Side-chain substitutions in an antibody Fv against a DUF4920 protein

The target is a DUF4920 domain-containing protein from Bacteroidota: MLRNLFFLLIMASAVASCNSQPDDTTKETGQPQSFGKLITPDNAIPYAEMVAKMENAESMNVKVKGTVQAVCQAKGCWMNINDAQASNETFVQFEDYGFFMPKDISGREVILEGKVYKEETPVDQLRHFAEDEGKSKEEIEAITEPVEEMKFMATGVLLMPEKRGK

The starting Fv, numbered sequentially along each chain, is: VH: EVQLVESGGGLVQPGGSLRLSCAASGFTINDYLMHWVRQAPGKGLEWVAVIVAYVNQAAYADSVKGRFTISADTSKNTAYLQMNSLRAEDTAVYYCARDFGETSGDLQYWGQGTLVTVSS VL: DIQMTQSPSSLSASVGDRVTITCRASQDIGDDLAWYQQKPGKAPKLLIYSASTLQSGVPSRFSGSGSGTDFTLTISSLQPEDFATYYCQQYKRDIRTFGQGTKVEIK

A model of the two together, with the target as the first chain:
């Protein structure tokens, strides 16, 4: 838990503005739903495999299966995904298609197509965040290295049908 | 082995209709994006339409919107292009194509094409 | 719609020449670009996807480069079987678009 620096950056990225006020997305009960660019579920890799492949890459185009952990409660303009085992989280944004996810999809399976990439938060920005949180001078000055975060820019999403309860 | 076989082309009057078929084998069309691409005689390639059978959703080139409908019958493993209100500029060889099924590529497999001629 | 502009529209080259074809997108498409080869009377054949990745079975003399709006197909040493028309195509959007084509003639 203390080793997951991506988790801390995901929390900081959650303050990203969802300032658009477009209509809420329409969803169909009991069917898969398509958002953004048209994609298929075929050849999607597991979330953990994407994370492993990113150990040796700065970015890659990928189709990935994951579980929604959180969705932007303003208009659904971002979400977090992982492998349902909470080992990591990946912050997902929706580029050029201007689409939004339903706000009530935490725990649902999704398939994403897009680009996974690493983004570095520089020391001065990390120190600014620490100041805004009210950290001590010693805590702020202990921040000497940038933090690298894995993010996903999605062009298309399939929201998979709900599974039956246990 | 992946195969795509187009059929249904022919001679038609302006304002008429044709339905093209793309019989697929070696894969299940429900798992892939299926496309139509056309080529007028002596001209370049023009993308026409795509369907995702899995969610029954499609997109069209502006030149054919409202006149053409792409569809899929997964029980017959066949994609269709219904062409209505045909015009002379729709004269072309029509290709069926399948994508990679991955994010990194596009039209990997192509049929042989079927000729549509719109002439009075 | 995203427009794709190829250059040149045609060229003549000798066996062994280095051939370069360019493709420009009207807006940023990242690396969502494919190159196709088409011979007369035949369906197109995928050569390169993701701007620079060779399709399986394509000779290594073909290469692709670029990202964003400017892309290049290179044939490092032209062979007799490379006489064909070449198309770029973006797949950034659901609505795909092709370049106008580049005819490569051997003289």

All structures here are predicted, and every effect comes from comparing modelled interfaces rather than from measurement.

The first variant puts glycine in place of heavy Tyr32, leucine in place of heavy Val55, valine in place of light Tyr91 and phenylalanine in place of light Arg93. Predicted binding is far weaker, and the starting design remains the current lead. Originally, heavy Val55 rests against target Pro32 and Ser34, light Tyr91 hydrogen-bonds through its backbone to target Lys37, and light Arg93 pairs with target Asp96. The variant cannot be placed reliably, so no single loss can be blamed.

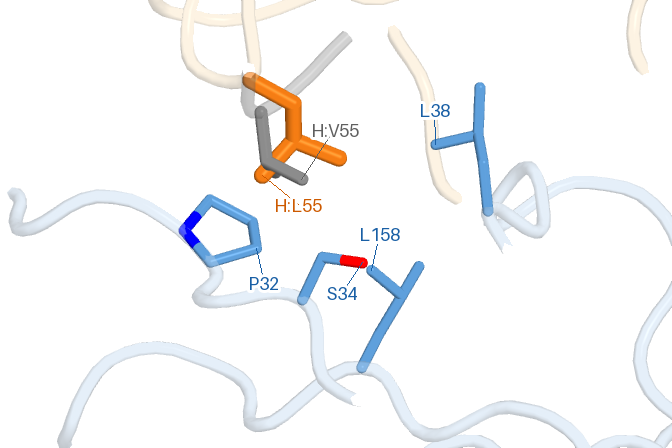
Leucine in place of heavy Val55 near target Pro32 and Ser34, with the old side chain gray, the new one orange and target residues blue. Each close-up shows one of several predicted models, with close polar atoms joined by dashes; the text follows the consensus of the predictions, so the two can differ.

In CDR-L3, arginine in place of light Lys92 accompanies asparagine in place of light Asp94. The modelled interface improves, and both are carried forward. Arginine keeps the salt bridge to target Glu95 and adds packing against it. Asparagine, like aspartate, lies against target Lys37 and Leu38 and hydrogen-bonds to the latter's backbone. The extra packing may help, but neither substitution is tested alone.

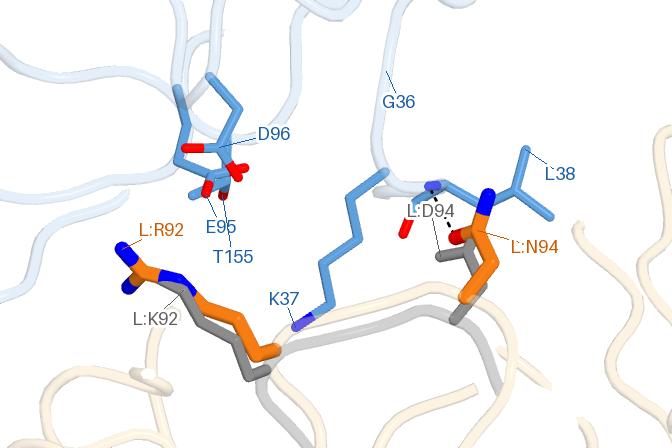
Arginine and asparagine at light positions 92 and 94, with target Lys37, Leu38 and Glu95.

With threonine in place of heavy Gln57 (CDR-H2) and asparagine in place of heavy Gly101 (CDR-H3), predicted binding is about the same, and neither is kept. Threonine settles against target Leu38, which glutamine only grazes. Asparagine preserves glycine's backbone hydrogen bond to target Lys63 and adds bonds to target Asp42 and Asn43. These additions bring no evident benefit, perhaps because they merely replace bonds to water.

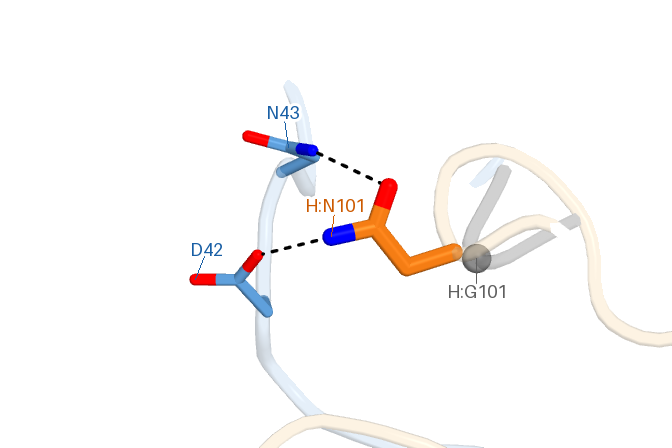
Asparagine in place of heavy Gly101, with target Asp42 and Asn43.

Threonine in place of heavy Tyr54 (CDR-H2), together with arginine in place of heavy Gly101, has a negative predicted effect. Tyrosine covers a nonpolar patch of target Pro32, Pro41 and Met160, whereas the short threonine scarcely reaches Pro41. Arginine loses the bond to target Lys63, and light Asp31 loses its bond to target Asn61. New packing by heavy Val52 apparently does not compensate.

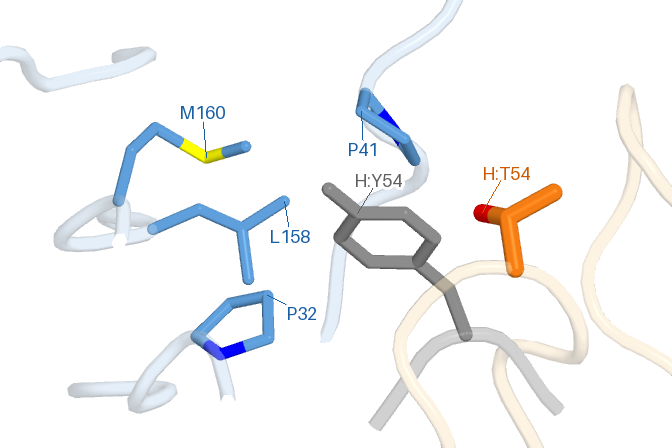
Threonine in place of heavy Tyr54, with target Pro32, Pro41 and Met160.

Tyrosine in place of light Asn94 makes predicted binding much weaker. No dependable complex emerges. The compact asparagine fits against target Lys37 and Leu38 while bonding to the backbone, and an aromatic ring is plausibly too large to do the same.

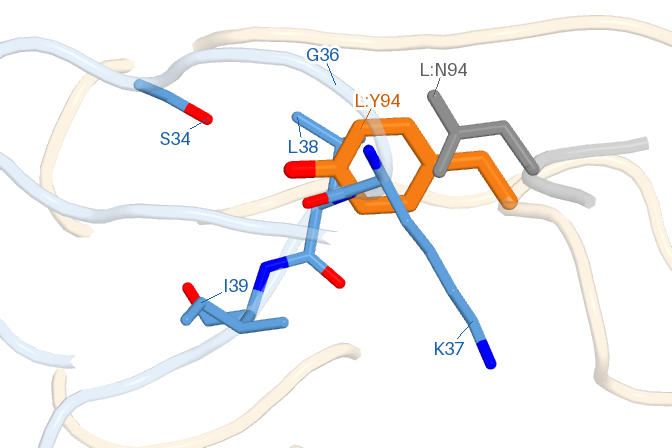
Tyrosine in place of light Asn94, overlaid on the earlier pose beside target Lys37 and Leu38.

With aspartate in place of heavy Thr103 in CDR-H3, the modelled interface deteriorates. Threonine leans on target Val62, while aspartate finds no lasting partner, probably because a carboxylate suits that nonpolar neighbor poorly. Heavy Asp31 also loses its backbone bond to target Thr40, although CDR-H2 gains contacts around target Ser34.

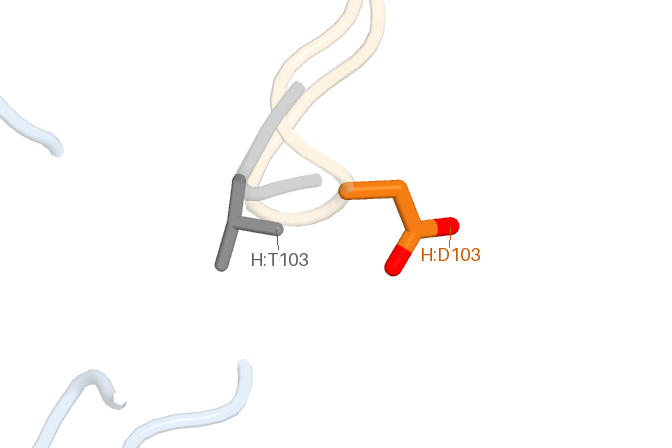
Aspartate in place of heavy Thr103, with the earlier binder overlaid on the new pose.

The next variant has threonine in place of heavy Val50, arginine in place of heavy Tyr54, alanine in place of heavy Thr103 and histidine in place of light Asn94. The predicted effect is strongly negative. The valine only brushes target Leu38, but the other replaced residues supply packing at the proline patch, target Val62 and target Leu38. Without a credible bound arrangement, their shares in the loss are unknown.

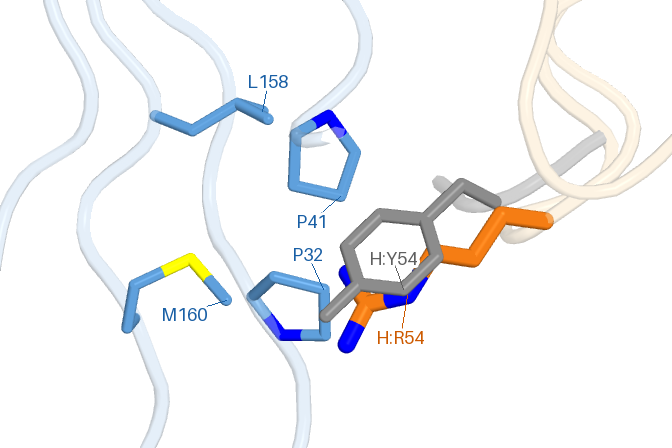
Arginine in place of heavy Tyr54, overlaid on the earlier pose beside target Pro32, Pro41 and Met160.

Another variant combines methionine in place of heavy Ala59, tyrosine in place of heavy Gly101, serine in place of light Asp31 and glycine in place of light Asn94. Predicted binding is far weaker. The substitutions alter residues that hydrogen-bond to target Lys63, Asn61 and Leu38 and add bulk in CDR-H2, but the complex is too uncertain to show which matters.

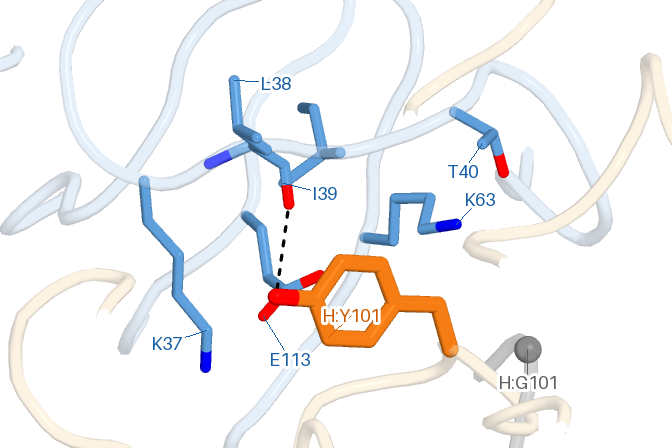
Tyrosine in place of heavy Gly101, with target Leu38, Lys63 and Glu113.

Lysine in place of heavy Tyr32, in CDR-H1, makes predicted binding stronger, and this variant becomes the current lead. Tyrosine only skims target Thr40 and Asp42, whereas lysine lies against Asp42 and forms a salt bridge. A positive charge probably suits this spot because heavy Asp31 also sits close to that carboxylate. Heavy Val52 additionally gains packing against target Thr40.

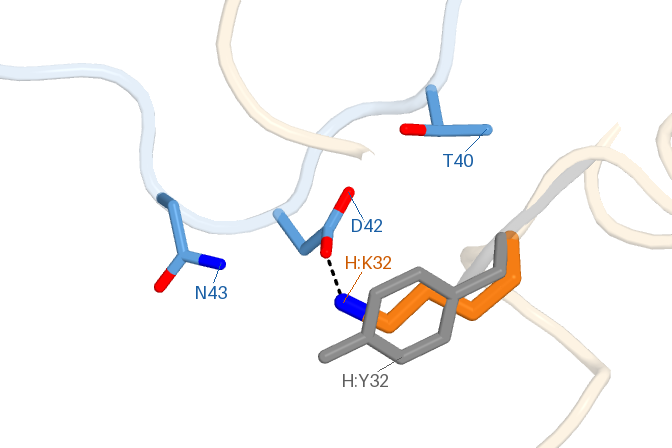
Lysine in place of heavy Tyr32, with target Thr40, Asp42 and Asn43.

Threonine in place of heavy Gly101 has an essentially neutral predicted effect, so glycine stays. The backbone bond to target Lys63 disappears with nothing steady replacing it, which suggests that it contributes little.

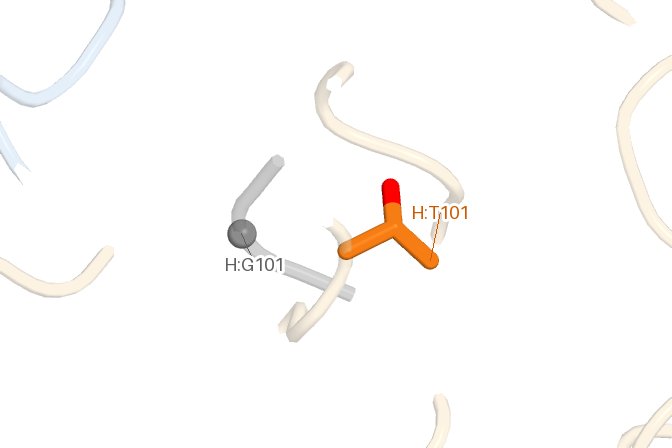
Threonine in place of heavy Gly101.

With alanine in place of heavy Val55 in CDR-H2, predicted binding is weaker. Valine's branched side chain meets target Pro32 and Ser34, while alanine's methyl hardly reaches the surface and probably leaves space unfilled. Heavy Gln57 picks up contacts with target Ser34, but light Arg92 loses its packing against target Glu95.

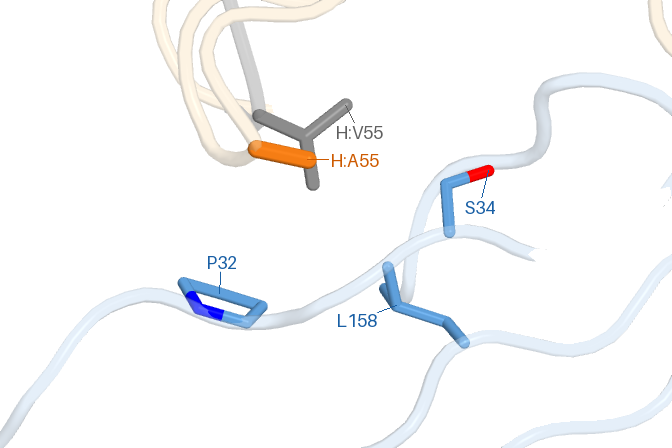
Alanine in place of heavy Val55, with target Pro32, Ser34 and Leu158.

A further variant carries glycine in place of heavy Val50, threonine in place of heavy Val52, leucine in place of heavy Gly101 and tyrosine in place of light Asp31. The modelled interface deteriorates sharply. Threonine trades packing against target Thr40 for a hydrogen bond to the backbone of target Ile39, and leucine's backbone bonds to target Asn43 instead of Lys63. Heavy Asp31, Leu33 and Val55 each lose some packing while other contacts form, suggesting an unfavorable shift of the heavy-chain loops.

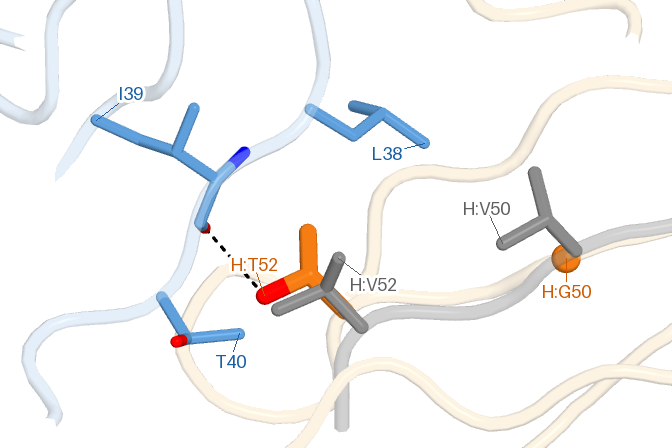
Glycine and threonine at heavy positions 50 and 52, with target Leu38, Ile39 and Thr40.

Isoleucine in place of light Asn94 has a large negative predicted effect. In the current lead, asparagine hydrogen-bonds to the backbone of target Gly36 and Leu38, while the variant has no well-defined placement. Isoleucine is of similar size but nonpolar, so hydrogen bonding seems to matter here, beyond simple fit.

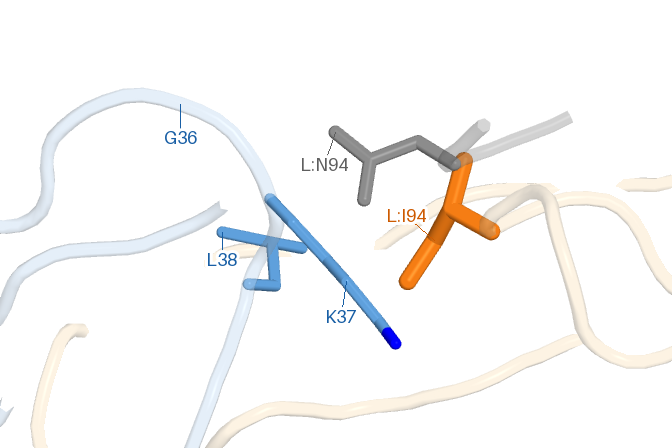
Isoleucine in place of light Asn94, with target Gly36, Lys37 and Leu38.

The next variant has aspartate in place of heavy Val52, glutamate in place of heavy Gln57, serine in place of heavy Thr103 and aspartate in place of light Gly30. Predicted binding is stronger, and all four enter the current lead. Heavy Asp52 stays against target Leu38 and bonds to the backbone of target Ile39. Heavy Ser103 bonds to the backbone of target Asn61 and meets target Val62, where threonine by now makes only glancing contacts. In CDR-L1, light Asp30 gives an unengaged position a salt bridge to target Lys115. Together these gains seem to outweigh looser packing at heavy positions 33 and 57 and a lost salt bridge between light Arg93 and target Glu95, though none can be credited alone.

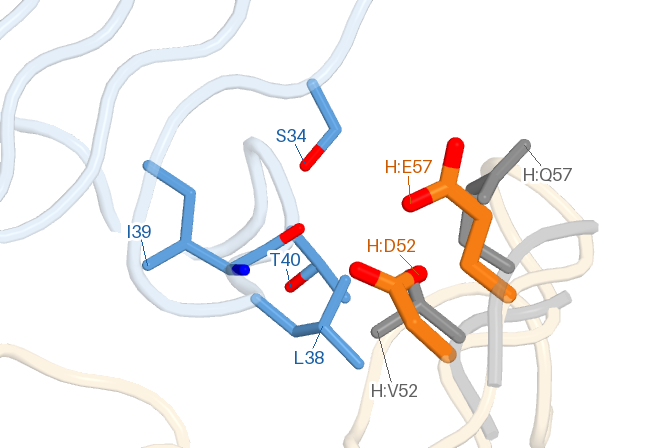
Aspartate and glutamate at heavy positions 52 and 57, with target Ser34, Leu38 and Ile39.

With lysine in place of heavy Tyr54, the modelled interface deteriorates severely. Tyrosine spans target Pro32, Pro41, Leu158 and Met160, and the variant yields no trustworthy complex. A flexible, charged chain is presumably a poor replacement for a broad ring on this nonpolar surface.

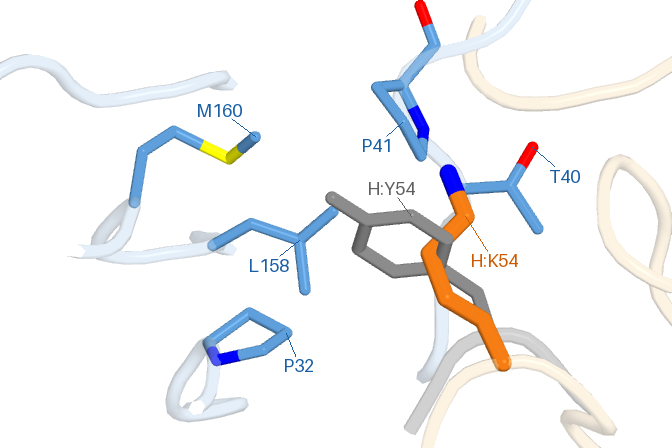
Lysine in place of heavy Tyr54, overlaid on the earlier pose beside target Pro32, Pro41, Leu158 and Met160.

The best design overall carries heavy Lys32, Asp52, Glu57 and Ser103 with light Asp30, Arg92 and Asn94. Its interface is modelled with confidence, and its predicted binding is far stronger than that of the starting design.

Its sequence is: VH: EVQLVESGGGLVQPGGSLRLSCAASGFTINDKLMHWVRQAPGKGLEWVAVIDAYVNEAAYADSVKGRFTISADTSKNTAYLQMNSLRAEDTAVYYCARDFGESSGDLQYWGQGTLVTVSS VL: DIQMTQSPSSLSASVGDRVTITCRASQDIDDDLAWYQQKPGKAPKLLIYSASTLQSGVPSRFSGSGSGTDFTLTISSLQPEDFATYYCQQYRRNIRTFGQGTKVEIK

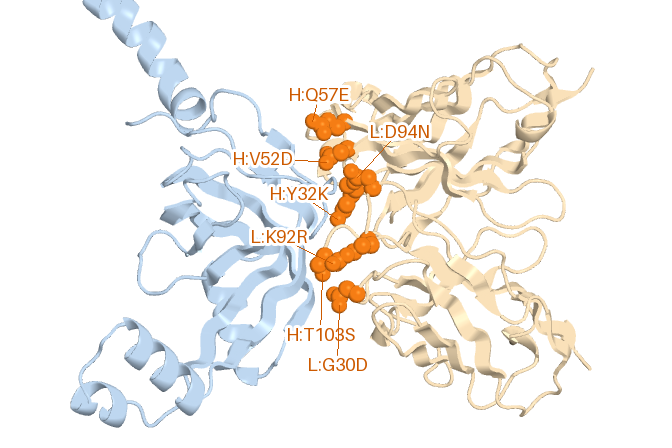
The whole final complex, with the target pale blue, the binder pale orange and side chains that differ from the start as orange spheres.

Against this target, the predictions favor an aromatic ring at heavy position 54 and a valine-sized group at heavy position 55, covering the patch around target Pro32. They also favor a compact hydrogen-bonding residue at light position 94, against the backbone of target Leu38. Around these anchors they favor complementary charges, most clearly lysine at heavy position 32 facing target Asp42. Support for arginine at light position 92 facing target Glu95, aspartate at light position 30 facing target Lys115, and small polar residues at heavy positions 52 and 103 comes only from combined substitutions. Heavy position 101 tolerates modest polar side chains without gain. The predictions argue against short or positively charged residues at heavy position 54, a trimmed side chain at heavy position 55, aspartate at heavy position 103, and bulky or nonpolar residues at light position 94.